Mutations in a nanobody designed against a DUF2383 domain-containing protein

The target is a DUF2383 domain-containing protein from Alphaproteobacteria.

Target sequence: MSNQSYTPDTAAADALETLHDRTVDVLAGFDTMVEKAEPEFLPLARRFQELHRRQSSEIAALLSVAGRSPGDDGTFMSTVNRAVVSLRAIFDKIDEDVIQQIESGEQNVIDAFDEAIAQPQPPEVATKLSELRQELVRLLEEARAATS

Starting nanobody (numbered sequentially, as is the target): QVQLQESGGGLVMTGGSLRLSCAVSGRSIGRYIIAWFRQAPGKEREFVSGMMWVFGLSYSADSVKDRFTISRDKTKNTVYLQMNSLKPEDTAVYYCAALRYTARTTDLAAEEFQYWGQGTQVTVSS

All structures and binding effects described here are computed predictions, not laboratory measurements.

Trial 1 introduces L57R and L108F into the starting design, the first template. In CDR2, Leu57 packs against target Phe91, Ile94 and Gln101; in CDR3, Leu108 grazes target Ser86 and Ile90. The predicted effect on binding is unfavorable. No reliable pose emerges. A charge on this largely hydrophobic patch may be costly, although either mutation could be responsible.

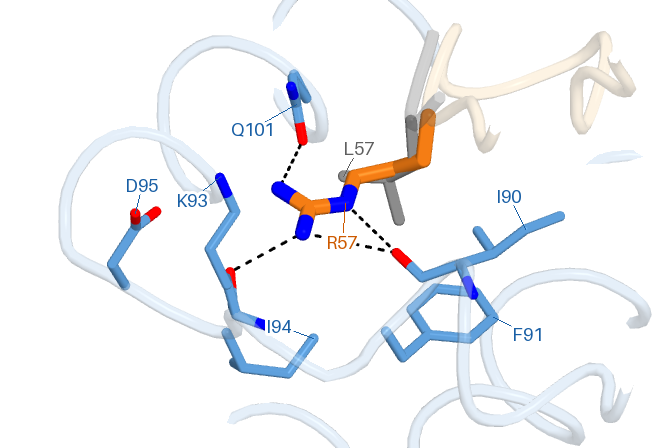
L57R, with the old side chain gray, the new one orange and target residues, including Phe91, Ile94 and Gln101, blue. Dashes in these pictures mark polar contacts in a single prediction; only those that persist from model to model count as bonds in the text.

Trial 2 replaces the same Leu57 through L57F and adds F113Y at a CDR3 position without steady target contact. Predicted affinity rises, and the variant becomes the template. The pose shifts, and Phe57 packs against target Met33, Ile90, Phe91, Val98 and Gln101, plausibly filling the patch better, while Tyr113 stays uninvolved. Binder Arg31 gains salt bridges to target Asp21 and Asp25.

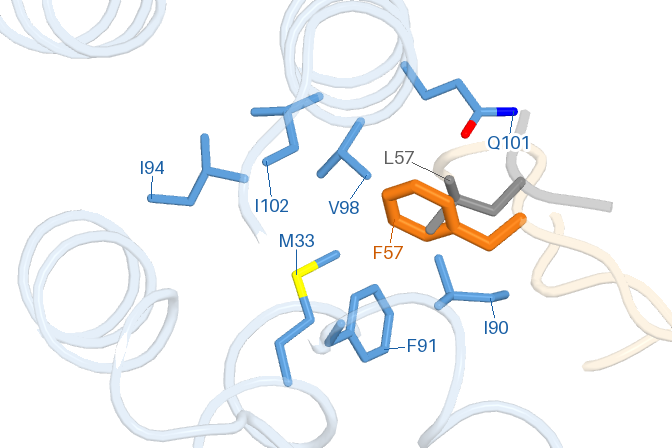
L57F beside target Met33, Ile90, Phe91, Val98 and Gln101.

Trial 3 applies F57L, removing the ring from that patch while keeping Tyr113. The target is expected to find this a looser partner. The pose becomes uncertain, which indicates that the preceding gain depends on Phe57, probably for its larger nonpolar surface.

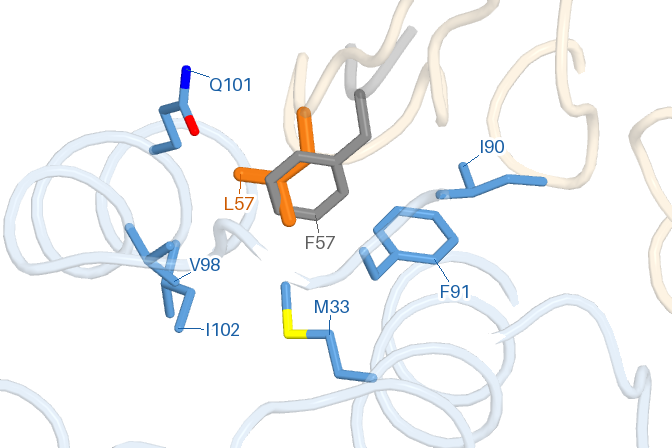
F57L beside target Met33, Ile90 and Phe91.

Trial 4 combines S58W and D107Y. Ser58 in CDR2 brushes target Ile90, and Asp107 in CDR3 hydrogen-bonds to target Ser86. The modelled effect is unfavorable, with no dependable pose. Added bulk or loss of the carboxylate could be the cause.

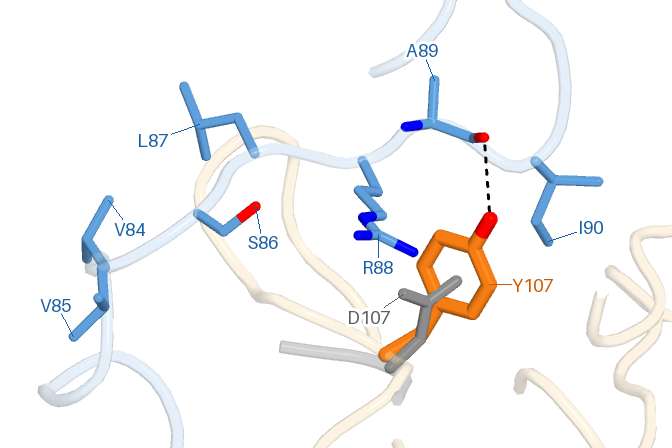
D107Y near target Ser86 and Leu87.

Trial 5 pairs F57W, at the patch around target Met33 and Phe91, with T105I, where the CDR3 threonine lightly touches target Val84. Computed affinity falls, and the binder cannot be placed reliably. The indole may be too large for the site, but its effect is not separable from that of Ile105.

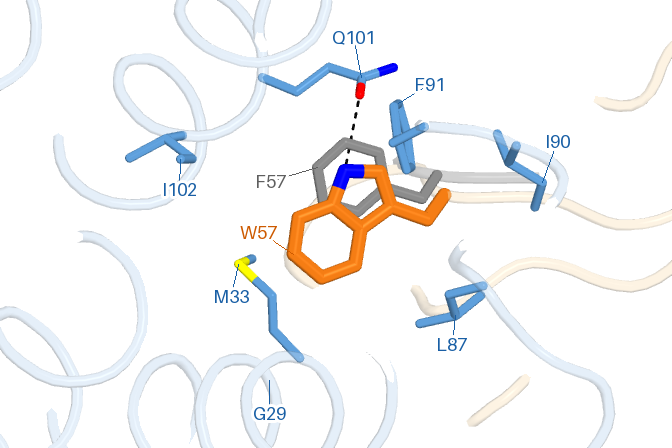
F57W near target Met33, Ile90 and Phe91.

Trial 6 makes Y101W in CDR3, where the tyrosine rests on target Ala28 and Gly29. A looser partner is predicted. No settled pose results, perhaps because the broader ring fits poorly against these small helix residues.

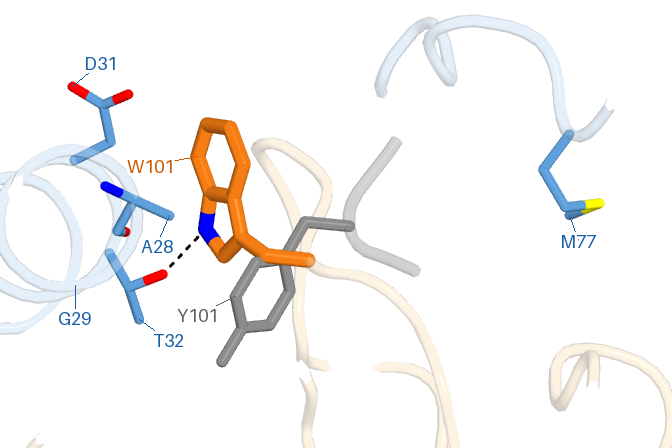
Y101W near target Ala28, Gly29 and Thr32.

Trial 7 makes F55R in CDR2. Phe55 lies against target Val26, Gly29, Phe30, Met33, Gln101, Ile102 and Gly105. The predicted effect is strongly unfavorable, leaving no trustworthy pose. The ring occupies a mostly nonpolar groove between helices, where arginine would probably lose packing and bury an unpaired charge.

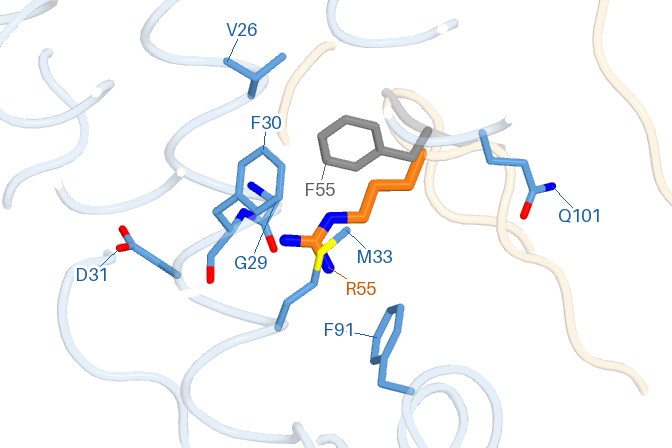
F55R overlaid on the template's pose, with target Val26, Gly29, Phe30 and Met33.

Trial 8 combines G30Y and F57Y. Gly30 in CDR1 just reaches target Asp25, and Phe57 covers the patch around target Phe91. Modelled affinity falls sharply, and the pose is unresolved. A hydroxyl may be poorly tolerated in the patch, or the loop may need its glycine.

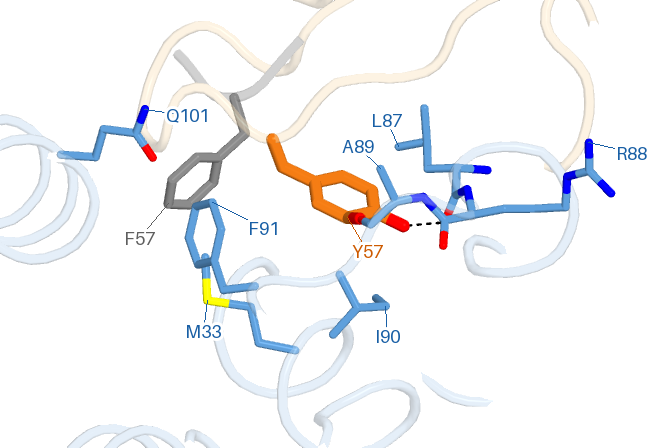
F57Y near target Met33, Ile90 and Phe91.

Trial 9 introduces T106D and D107E in CDR3. Thr106 skims target Ala83 and Val84, while Asp107 hydrogen-bonds to target Ser86. The target is predicted to find this a tighter partner, and both mutations enter the template. Glu107 forms a salt bridge with target Lys36, whereas Asp106 has no steady contact. The longer reach of glutamate is a plausible explanation, though neither mutation is tested alone.

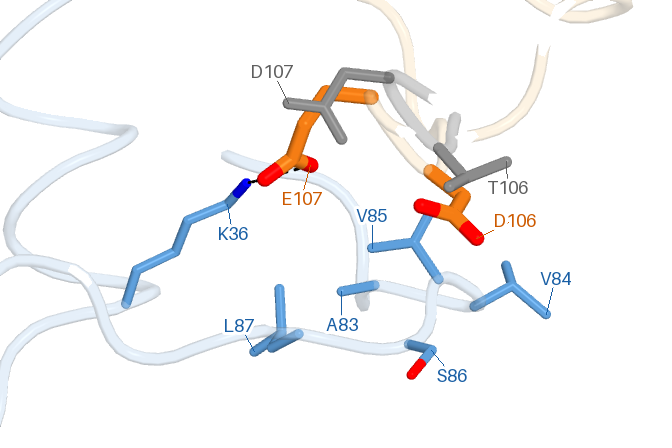
D107E and T106D near target Lys36, Val84 and Ser86.

Trial 10 makes W53Y at a CDR2 position with no persistent target contact. The computed effect is favorable, and the mutation is kept. Tyr53 also stays clear of the target. Framework Arg72 gains a hydrogen bond to target Ser104, while binder Arg31 loses its bridge to target Asp21. These contacts do not clearly explain the gain.

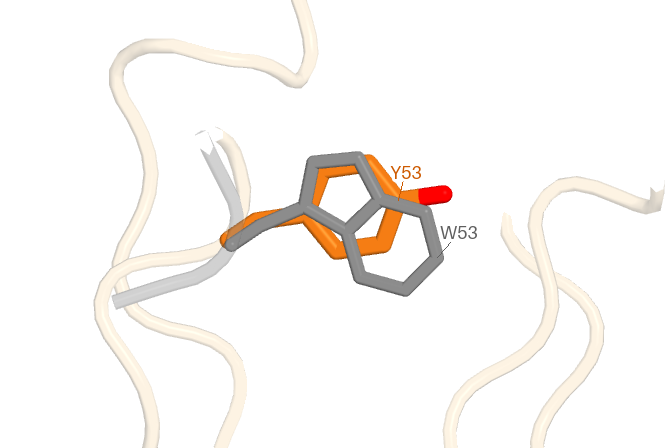
W53Y, with no target residue close enough to be drawn.

Trial 11 reverses a CDR3 charge through R104D. Arg104 only grazes target Ser78, Thr79 and Val80. Predicted affinity holds roughly steady, so the template stays. Asp104 packs on target Val80, and binder Tyr101 gains contact with target Thr32. The positive charge appears dispensable.

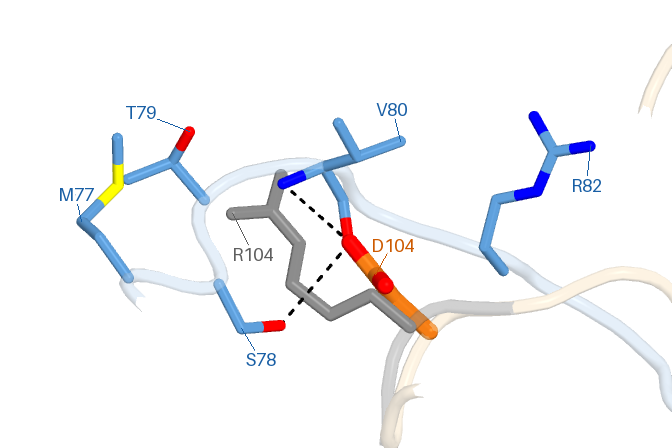
R104D near target Ser78, Thr79 and Val80.

Trial 12 makes M52T in CDR2, where methionine packs on target Gly29 and Phe91. A much looser partner is expected, and no credible pose is found. Short, branched threonine probably cannot span the gap that the flexible, nonpolar methionine fills.

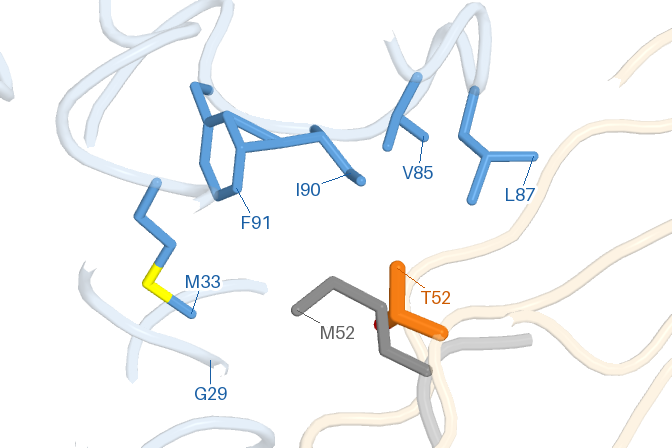
M52T near target Gly29 and Phe91.

Trial 13 makes L99P at the start of CDR3, where leucine has no steady target contact. The modelled effect is favorable, and the variant becomes the template. Pro99 makes no lasting contact either, but the pose shifts. Binder Arg27 now packs on target Asp21, Met52 reaches target Thr32, and the Arg31 backbone hydrogen-bonds to target Asp25, while the Arg72 hydrogen bond is lost. Proline may act indirectly by constraining the loop.

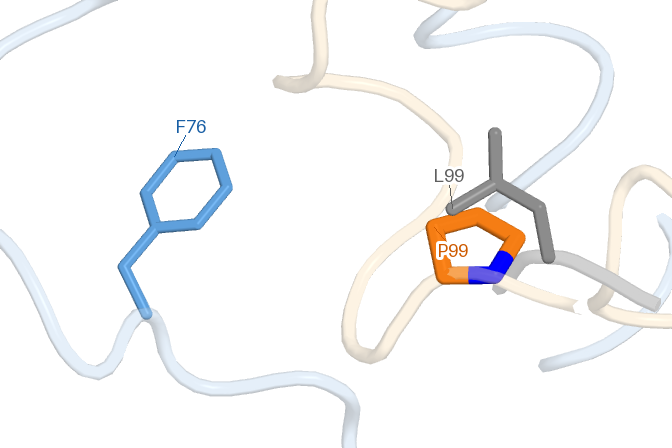
L99P with target Phe76.

Trial 14 combines T105N and L108V in CDR3. Thr105 brushes target Val84, and Leu108 now lacks any regular contact. Computed affinity is essentially unchanged, and neither mutation is kept. Asn105 packs on target Val80 while Val108 remains unengaged, suggesting that these side chains contribute little.

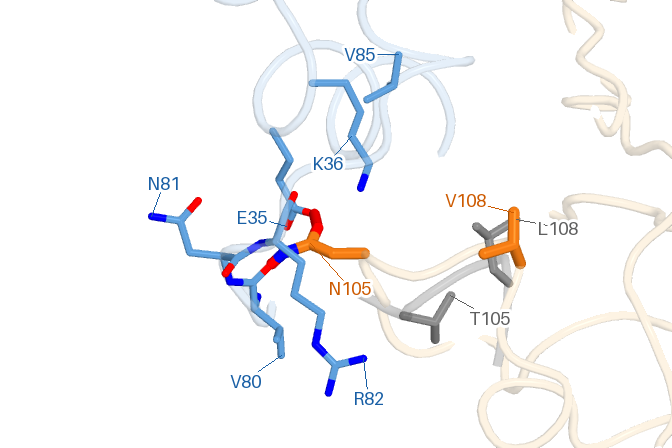
T105N and L108V with target Lys36, Val80 and Arg82.

Trial 15 makes R104K. In the current template, Arg104 lightly touches target Asn81 and Arg82. The target is predicted to find this an equivalent partner, and the template stands. Lys104 makes only glancing contact with target Glu35 and Ser78, consistent with a peripheral position where neither basic residue finds a firm partner.

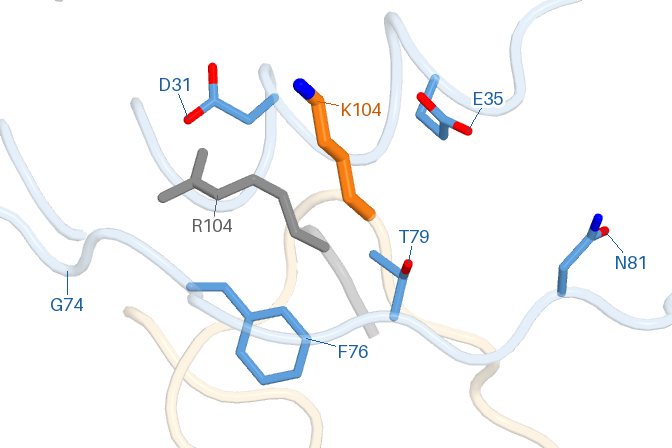
R104K near target Glu35, Thr79 and Asn81.

Trial 16 makes G30S, replacing the CDR1 glycine that just reaches target Asp25. The predicted effect is strongly unfavorable. Ser30 packs on that aspartate, but binder Arg27 loses target Asp21 and the Arg31 backbone loses its hydrogen bond to target Asp25. The loop may require a backbone conformation favored by glycine, which would also fit the result with Tyr30.

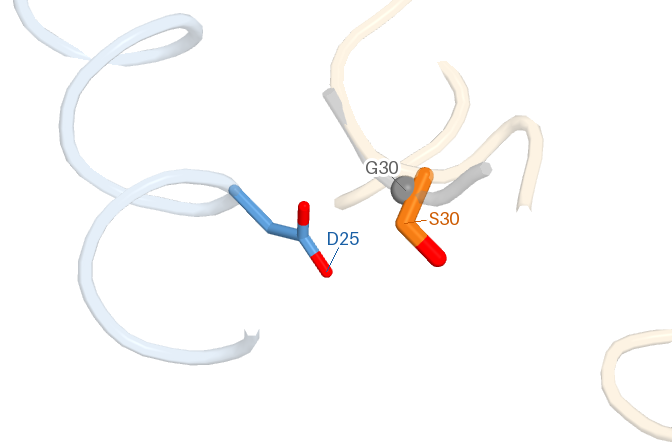
G30S beside target Asp25.

Trial 17 combines G30S, beside target Asp25, with R31S. Arg31 packs on target Val24 and Asp25, hydrogen-bonds to Asp25 through its own backbone, and also bonds to the backbone of target Asp72. Modelled affinity falls steeply. Both serines pack on target Asp25, but the pose shifts, and binder Glu112 loses its salt bridge to target Arg82. Because G30S alone is so costly, the contribution of R31S is unclear.

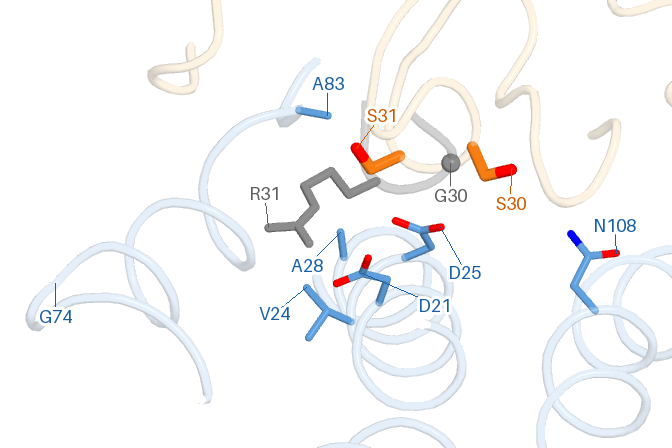
R31S and G30S near target Asp21, Val24 and Asp25.

Trial 18 introduces R104D and E112D in CDR3. Arg104 grazes target Asn81 and Arg82, and Glu112 forms a salt bridge with the latter. A tighter partner is predicted, and both mutations are kept. Asp112 preserves the bridge, while Asp104 packs on target Ser78 and Thr79 and hydrogen-bonds to the Thr79 backbone. The backbones of binder Ala103 and Thr105 gain hydrogen bonds to target Thr32 and Lys36, respectively, suggesting a better-seated loop. R104D alone was neutral before Pro99 was present, so the gain may reflect E112D, the pairing or the altered loop.

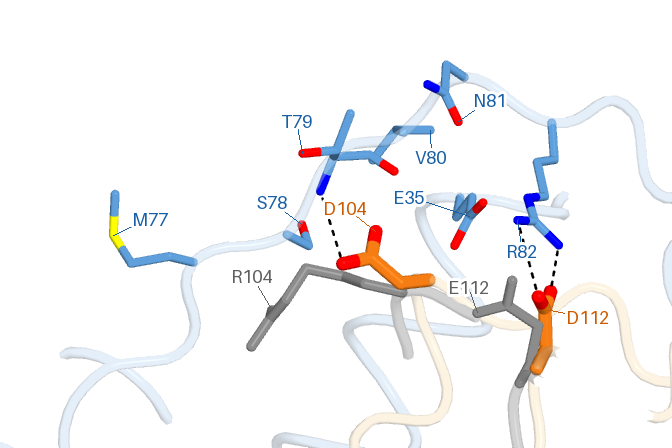
R104D and E112D near target Ser78, Thr79 and Arg82.

This variant is the best overall, carrying W53Y, L57F, L99P, R104D, T106D, D107E, E112D and F113Y. Its interface is modelled with confidence, and its predicted binding is far better than that of the starting design.

Final sequence: QVQLQESGGGLVMTGGSLRLSCAVSGRSIGRYIIAWFRQAPGKEREFVSGMMYVFGFSYSADSVKDRFTISRDKTKNTVYLQMNSLKPEDTAVYYCAAPRYTADTDELAAEDYQYWGQGTQVTVSS

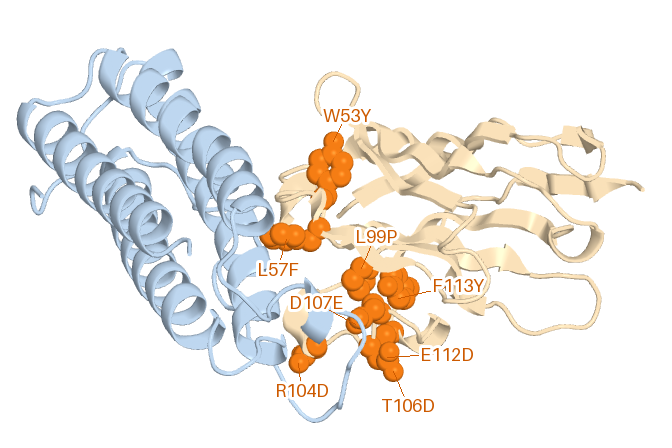
The final complex, with the target pale blue, the binder pale orange and side chains that differ from the start as orange spheres.

Against this target, the predictions favor a nonpolar CDR2 core: Phe55 in the groove around target Phe30 and Ile102, Phe57 against target Met33, Ile90 and Phe91, and a long, flexible Met52 over target Gly29 and Phe91. Around it, they favor acidic CDR3 residues, with Glu107 facing target Lys36, Asp112 facing target Arg82 and Asp104 against the loop at target Thr79, although these arrive in pairs and their individual value is uncertain. Gly30 appears necessary for CDR1 to meet target Asp21 and Asp25, while Tyr53 and Pro99 seem to help indirectly.

The predictions disfavor arginine at binder position 55, threonine at 52, leucine at 57, tryptophan at 101 and even a small side chain at 30. Arginine, tryptophan and tyrosine at 57 also fare poorly, though each is tested only alongside another mutation.